# Refining a minibinder against a bacterial integrase domain

The target is the catalytic domain-containing portion of a bacterial integrase protein, and the starting design is a 66-residue minibinder.

Target: MKDHDLIASPAYIVVKAADEFKDKTTAPNQLWQTDFTYLKVIGWGWFYLSTILDDFSRYIIAWKLCTTMKVGDVTETLDLALQASGLDHARVVHRPRLLSDNGPSYISADLAEWLDKRNMGHVRGAPCHPQTQGKIERWHQTLKNRILLENYYLPGDLEAKIHGFVDHYNHRRYHESLSNLAPADVYFGRAQTILLERERIKRATIQNRRLQHQLNAA

Starting design: MDVEVTAYRLKPPDRDEPLTVFNITLSDEDDTLVVTANSDYIDLVVRDLNERFGVDVSEAVKLAAD

The predicted pose of the binder on its target:
């Protein structure tokens, strides 16, 4: 039996007890995904884009265009992310876990020590486990579909295009999986307000239509 | 019903001052409800939770803001 008057509000996320045994995020800064992708600059060679993506909001917290894929490139990108998120200066009880694949930079003992000193856990993908980097892989595809419509001959030009794309992606790209909100809406904690206002406007519009129908039928 | 509130400060690029973001978790045996709201809008969310669920999280929000 459908109950059209009791359609659940999209304003709140409910996680059922069975879903709590899956490694799902429920808030920003619980889990950060990281990976490299490569981009060519004609005449200069390959550059490697290191990205920190917030799993819950899909917000791109930080990125760095690198000439290598060394541990230092990973930790520098993470330092940028800690600064941008405000987690480098606070006495934070809970810091995000890092999700990566098993690439050489990510299995390094140096990275493990770096994360441990900062109270950050590390989740690496396993062949037989549901932990996946699907969101950061989709981010790379979305970036490349836009950025690689042209060639780049200077690293600065590529970096400027990435900057513009990240800004647009974070603030003006709406995702169906985020109830048609932008990643920044979720990450900066305004999503609930927007959804509640949408619900209020929808209810008022329905009431107006019902009143007008009643008046016109008279 | 168990209430947990955490907070963190963000440095949005379009803002001169840090923004406090609250993560509110309401849970019972069966379900967990999660809400994220920043300091500009937290009072609206606190009021809505009270109206919908009869839960007053205002003290937990004040404690997390410290």
């Amino acid at each position: 039996m459908k109950d059209h008057d009791l359609i659940a509000s999209p304003a709140y996320i409910v996680v059922k007890a069975a879903d709590e045994f899956k490694d799902k995020t429920t808030a920003p800064n619980q889990l950060w995904q990281t990976d490299f992708t490569y981009l060519k600059v004609i005449g200069w060679g390959w550059f490697y884009l290191s990205t920190i993506l917030d799993d819950f909001s899909r917000y791109i917290i930080a990125w760095k265009l690198c000439t290598t894929m060394k541990v230092g490139d990973v930790t520098e990108t993470l330092d940028l992310a800690l600064q941008a998120s405000g987690l480098d200066h606070a006495r934070v009880v809970h810091r995000p876990r890092l999700l990566s694949d098993n690439g050489p930079s990510y299995i390094s003992a140096d990275l493990a020590e770096w994360l441990d000193k900062r109270n950050m856990g590390h989740v690496r993908g396993a062949p037989c486990h549901p932990q996946t980097q699907g969101k950061i892989e989709r981010w790379h595809q979305t970036l490349k579909n836009r950025i690689l419509l042209e060639n780049y001959y200077l690293p600065g030009d590529l970096e400027a295009k990435i900057h513009g794309f990240v800004d647009h992606y974070n603030h003006r790209r709406y995702h169906e999986s985020l109830s048609n909100l932008a990643p920044a809406d979720v990450y900066f904690g305004r999503a609930q307000t927007i959804l509640l206002e949408r619900e209020r406007i929808k209810r008022a519009t329905i009431q107006n239509r019902r009143l007008q129908h009643q008046l016109n039928a008279a | 019903m168990d209430v947990e509130v955490t907070a963190y400060r963000l440095k949005p690029p379009d803002r001169d001052e840090p923004l406090t973001v609250f993560n509110i978790t309401l849970s019972d045996e069966d379900d967990t409800l999660v809400v994220t709201a920043n300091s500009d809008y937290i009072d609206l969310v606190v009021r809505d939770l009270n109206e919908r669920f009869g839960v007053d999280v205002s003290e937990a929000v004040k404690l997390a803001a410290d």

The binder's third strand pairs with the target's strand through backbone hydrogen bonds to I13 and V15. Binder L10, P12 and V21 gather around target F188, while the binder's first helix lies against target Y12 and L196.

Every structure here, and every verdict on binding, comes from computation rather than measurement. Each round changes the incumbent, the best design so far, and is compared with it.

## The first helix and neighbouring strands

Round 1 changes L to R at position 10, V to I at 45 and D to R at 48. If you make these changes, predicted binding goes down. Binder L10 originally packs on target S85, Y187 and F188, binder V45 on Q192, and binder D48 hydrogen-bonds to Y12. The variant cannot be placed reliably. Arginine may suit the aromatic patch poorly, but no change is isolated.

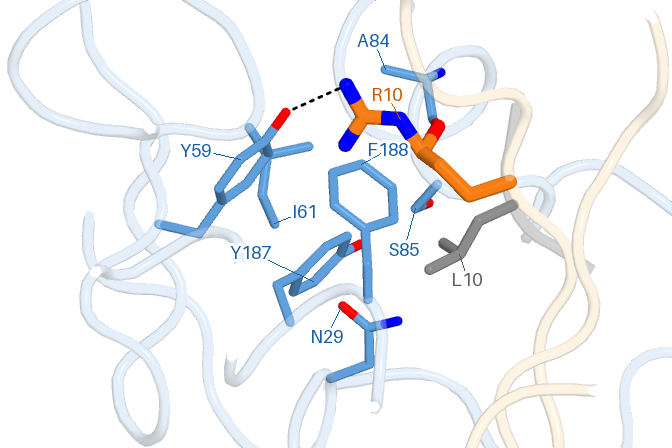
L to R at position 10 near target S85, Y187 and F188, with the old side chain gray, the new one orange and target residues blue. These views use one predicted model apiece and draw its polar contacts as dashes; only those that persist from model to model count as bonds in the text.

Round 2 changes V to N at position 21, L to Y at 44 and R to M at 52. Honestly, this mutant looks like a step backward in the prediction. The original residues touch target F188, L196 and Y12 respectively, and binder R52 forms a salt bridge with target E199. The new arrangement is uncertain, so the cause is too.

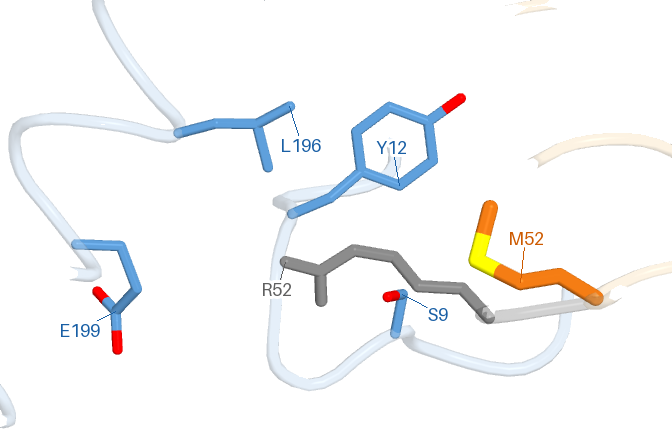
R to M at position 52, with target Y12, L196 and E199.

In round 3, T to M at position 36 seems to leave predicted affinity intact. Methionine keeps threonine's contact with target P28 and also reaches F56 and V186. Extra contact need not pay, and the incumbent stays.

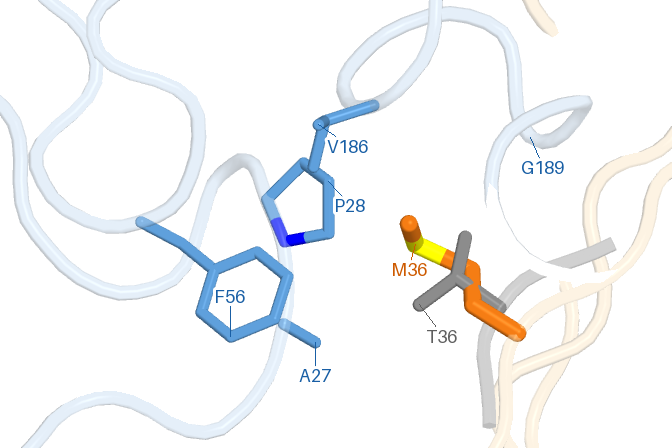
T to M at position 36, with target P28, F56 and V186.

Round 4 changes F to W at position 53. The variant's affinity is estimated to be close to the incumbent's. Tryptophan still packs on target Y12, adding contact with L6 and a hydrogen bond to the D5 backbone. Either ring appears acceptable, and F53 remains.

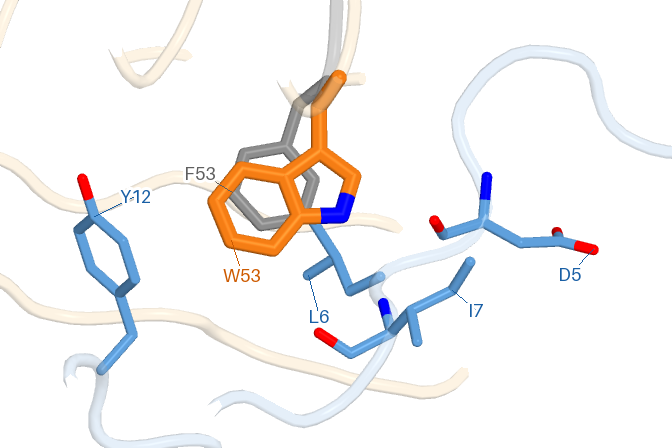
F to W at position 53, with target D5, L6 and Y12.

Following R to L at position 52 in round 5, the modelled complex shows impaired binding. Arginine packs on target Y12 and pairs with E199, despite the like charge of nearby R203. With leucine, no dependable placement emerges. Together with round 2, this suggests that a neutral, greasy chain cannot replace arginine in the starting design.

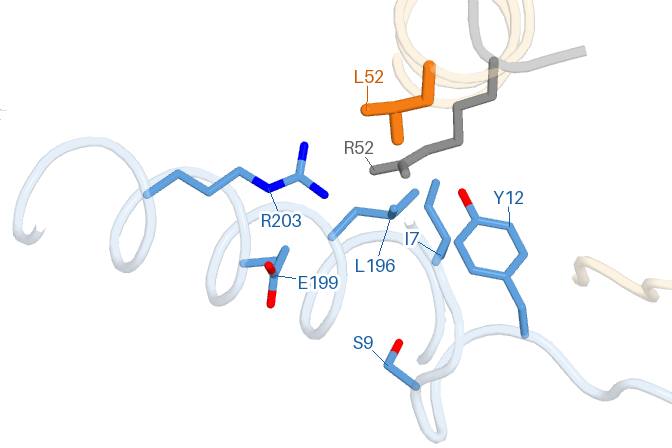
R to L at position 52, with target Y12, E199 and R203.

## The binder's loops and sheet

With R to E at position 15 in round 6, the binder is expected to bind more tightly. Neither residue holds a steady contact, though binder V34 gains one with target F56. The contacts do not explain the result, but this variant becomes the incumbent.

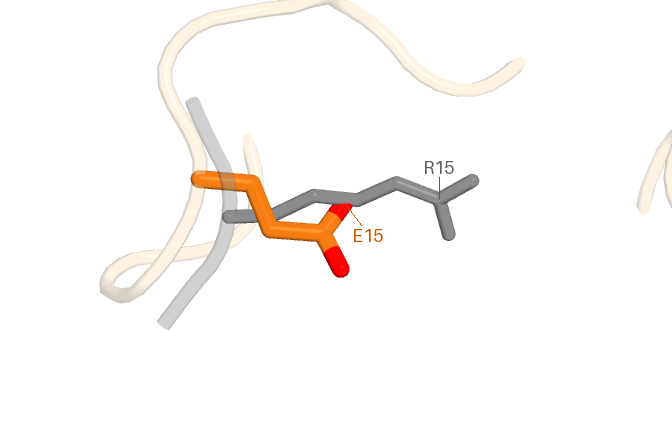
R to E at position 15, with no target residue close enough to draw.

Round 7 changes T to I at position 6, V to T at 34 and Y to D at 41. If you make these changes, predicted binding goes up sharply. Binder I6 packs on target H94, where threonine had no steady partner. Binder T34 gives up valine's packing on target V15 and F56 but hydrogen-bonds to T26. Binder D41 adds a hydrogen bond to target T193, which tyrosine only packed against. Matching polar groups to target hydroxyls plausibly helps, although credit cannot be divided. All three carry forward.

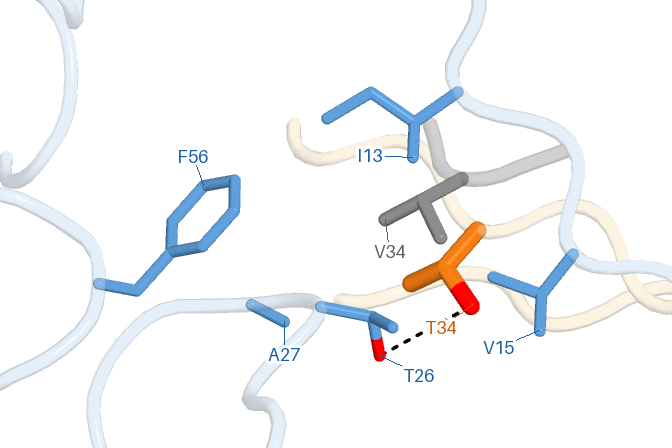
V to T at position 34, with target I13, V15, T26 and F56.

## Around target F188 and the paired strand

Round 8 changes P to A at position 13 and E to D at 29. Honestly, the modelled mutant looks like a big step backward. Alanine loses proline's packing on target F188, while either acid at 29 only grazes target A17. Binder T34 also loses its bond to target T26. Proline, which both packs and stiffens the loop, is the likelier loss, but it is not tested alone.

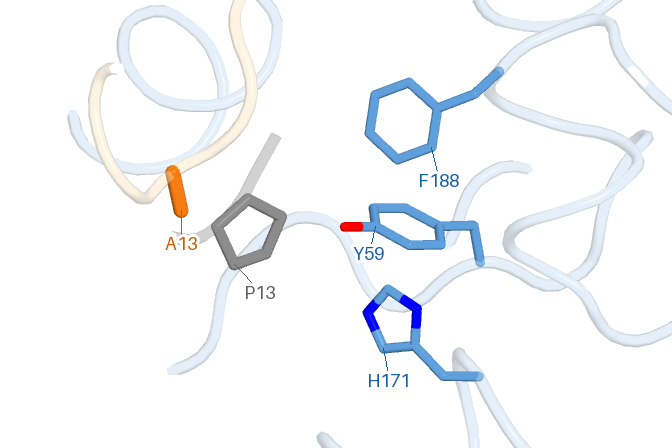
P to A at position 13, with target Y59, H171 and F188.

In round 9, L to T at position 10 with L to I at 49 seems to enhance predicted affinity. Threonine gives up packing on target S85 and Y187, keeps F188 and hydrogen-bonds to the A84 backbone. Position 49 packs on target Y12 as before. Binder D14 now meets target H171 and forms a salt bridge with R190, so the benefit may be partly indirect. Both changes are kept.

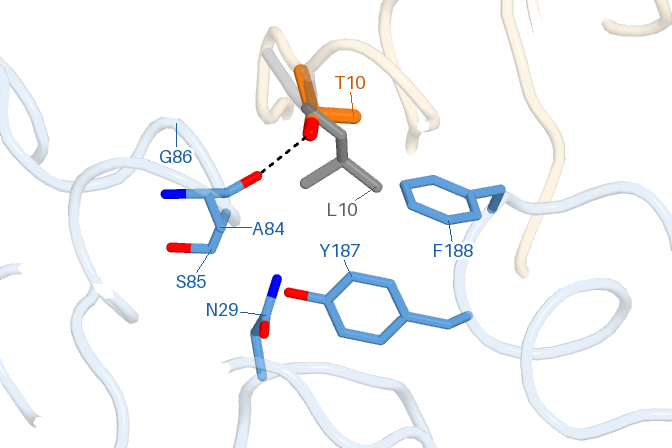
L to T at position 10, with target A84, S85, Y187 and F188.

Round 10 changes D to G at position 31. This variant's estimated affinity is close to the incumbent's. Aspartate packs on target V14 and forms a salt bridge with K16, whereas glycine merely brushes that region. The bridge appears dispensable, but the change is not adopted.

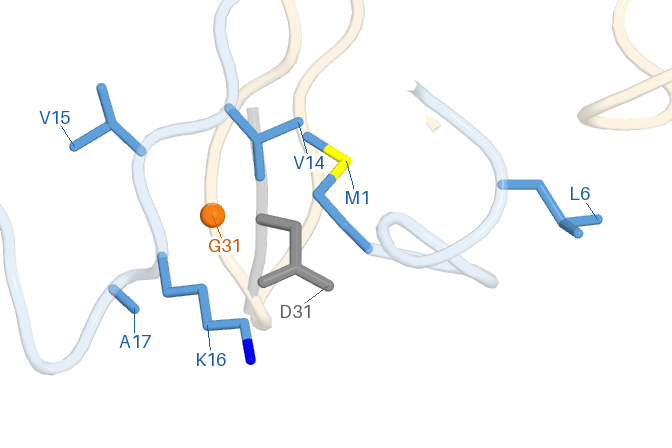
D to G at position 31, with target V14, K16 and A17.

Following P to F at position 12 and T to L at 36 in round 11, the modelled complex shows severely impaired binding. The original residues pack on target F188 and P28 respectively, and the variant finds no trustworthy position. Since methionine was tolerated at 36, suspicion falls on losing the proline, though leucine's branched shape could also matter.

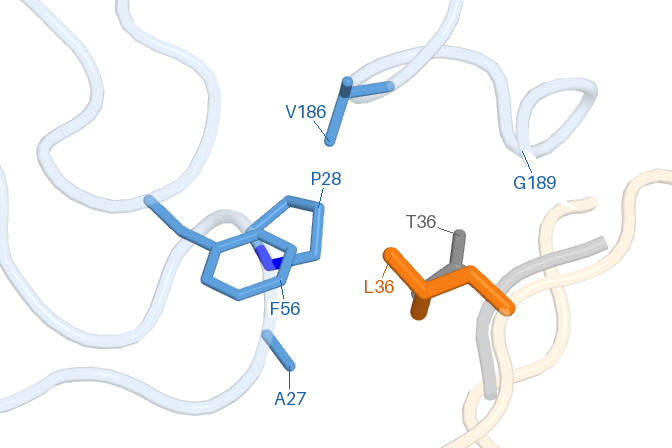
T to L at position 36, with target P28, F56 and V186.

With T to S at position 32 and K to R at 62 in round 12, the binder is expected to bind just as tightly. Serine preserves the backbone pairing with target V15, which needs no particular side-chain group, and neither residue at 62 steadily touches the target. The incumbent stands.

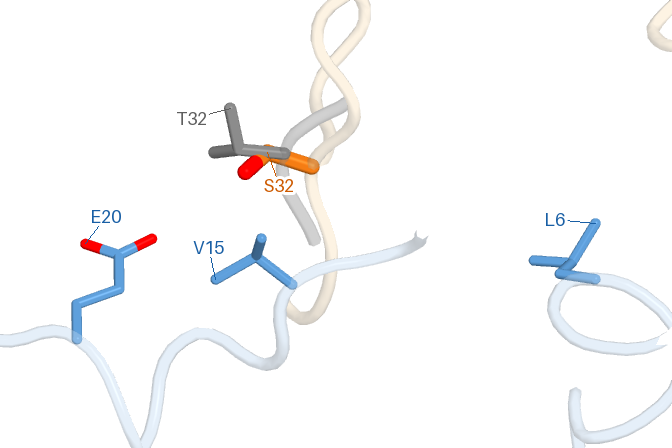
T to S at position 32, with target L6, V15 and E20.

Round 13 changes N to I at position 23 and D to G at 31. If you make both, predicted binding goes up. Isoleucine keeps the packing on target A27 but loses asparagine's hydrogen bond to the P28 backbone. Glycine again gives up V14 and K16 packing or pairing. Elsewhere, binder T10 and D28 gain hydrogen bonds to the backbones of target S85 and M1. Glycine alone was neutral, pointing to I23 or the combination. This becomes the incumbent.

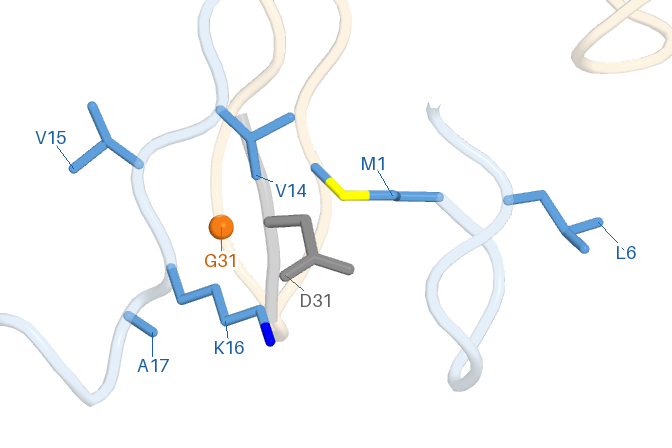
D to G at position 31, with target M1, V14, K16 and A17.

Round 14 changes T to L at position 10, I to N at 23 and G to E at 31. Honestly, the computed result looks like a step backward. Leucine trades threonine's hydrogen bonds to target A84 and S85 for packing, asparagine regains its bond to target P28, and glutamate packs on target V14 and K16. Binder D14 loses target H171 and R190, echoing round 9 in reverse. That hints at a preference for T10 without isolating it.

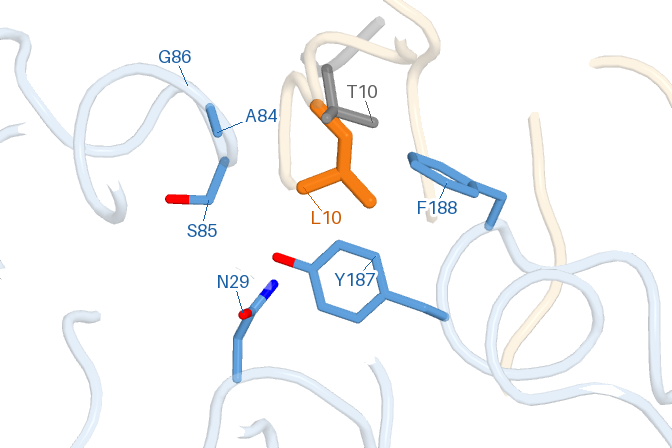
T to L at position 10, with target A84, S85, Y187 and F188.

## The first strand, its loop and the helix

In round 15, I to Y at position 6 with Y to K at 8 seems to diminish predicted affinity greatly. Position 6 still packs on target H94 and position 8 on L87, but lysine lacks tyrosine's hydrogen bond to target N29. Losing that ring and hydroxyl may be costly, as may the added bulk at 6.

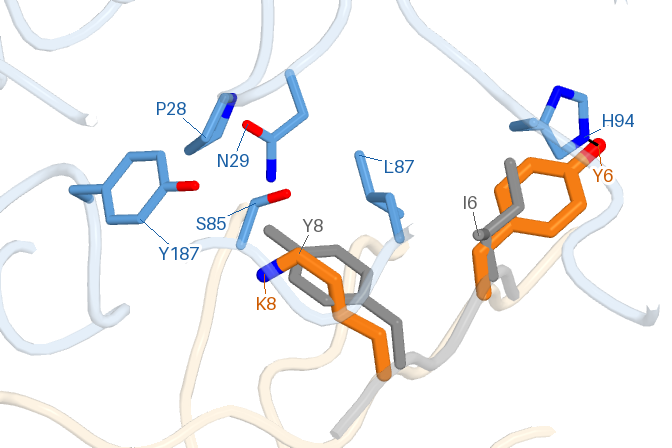
Y to K at position 8 and I to Y at 6, with target N29, L87 and H94.

Round 16 changes E to S at position 15. Affinity is estimated to be close to the incumbent's. Glutamate by now pairs with target R190, while serine has no steady contact. Perhaps round 6 owed more to removing a positive charge near R190 than to adding a negative one. E15 stays.

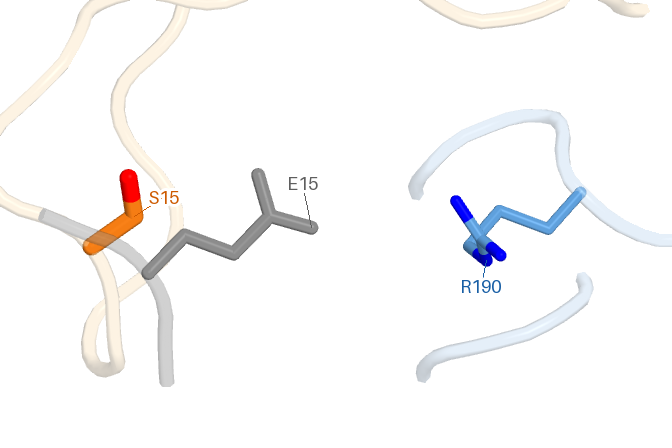
E to S at position 15, with target R190.

Following V to W at position 45 in round 17, the modelled complex shows impaired binding. Valine only skims target Y12 and T193, whereas tryptophan packs on A11, Y12, Q192 and L196 and hydrogen-bonds to T193. Meanwhile, binder D41 and L44 lose their packing on target T193 and L196. The large ring may displace its neighbours.

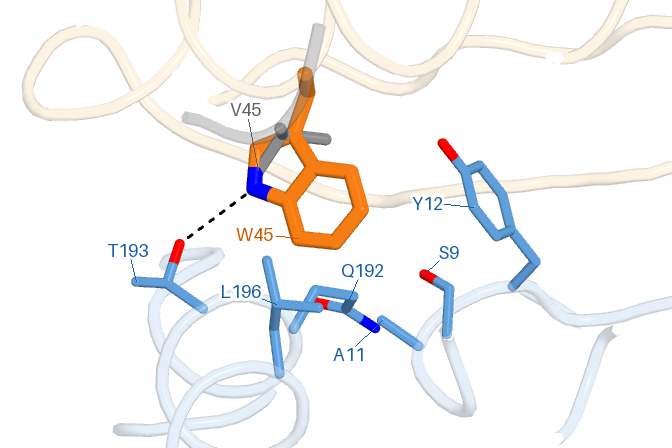
V to W at position 45, with target Y12, Q192, T193 and L196.

## What this target wants

The best design is the one from round 13. It has a confidently modelled interface and is predicted to bind far better than the start, carrying I6, T10, E15, I23, G31, T34, D41 and I49.

Final design: MDVEVIAYRTKPPDEDEPLTVFIITLSDEDGTLTVTANSDDIDLVVRDINERFGVDVSEAVKLAAD

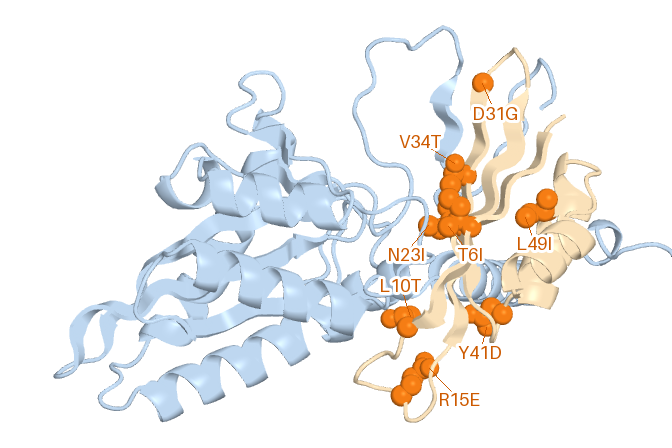
The final complex, with the target pale blue, the binder pale orange and side chains that differ from the start as orange spheres.

The predictions favor a binder that pairs its third strand with target I13 to A17 and surrounds target F188 with compact side chains, including prolines at 12 and 13. They favor hydrophobic packing from binder I6 on target H94 and from I23 on A27. Along the helix, binder I49, F53 and the long chain of R52 cover target Y12, while L44 rests on L196.

The favored polar groups have specific partners: binder Y8 with target N29, T10 with the A84 and S85 backbone, T34 with T26, and D41 with T193. Binder D14 complements target R190, and position 15 accepts an acid or serine. Several of these preferences rest on changes made together.

The predictions argue against arginine at 15, leucine at 52, tryptophan at 45, and the combinations that replace either loop proline or Y8. Larger side chains at 36 and 53 add contacts without a predicted gain.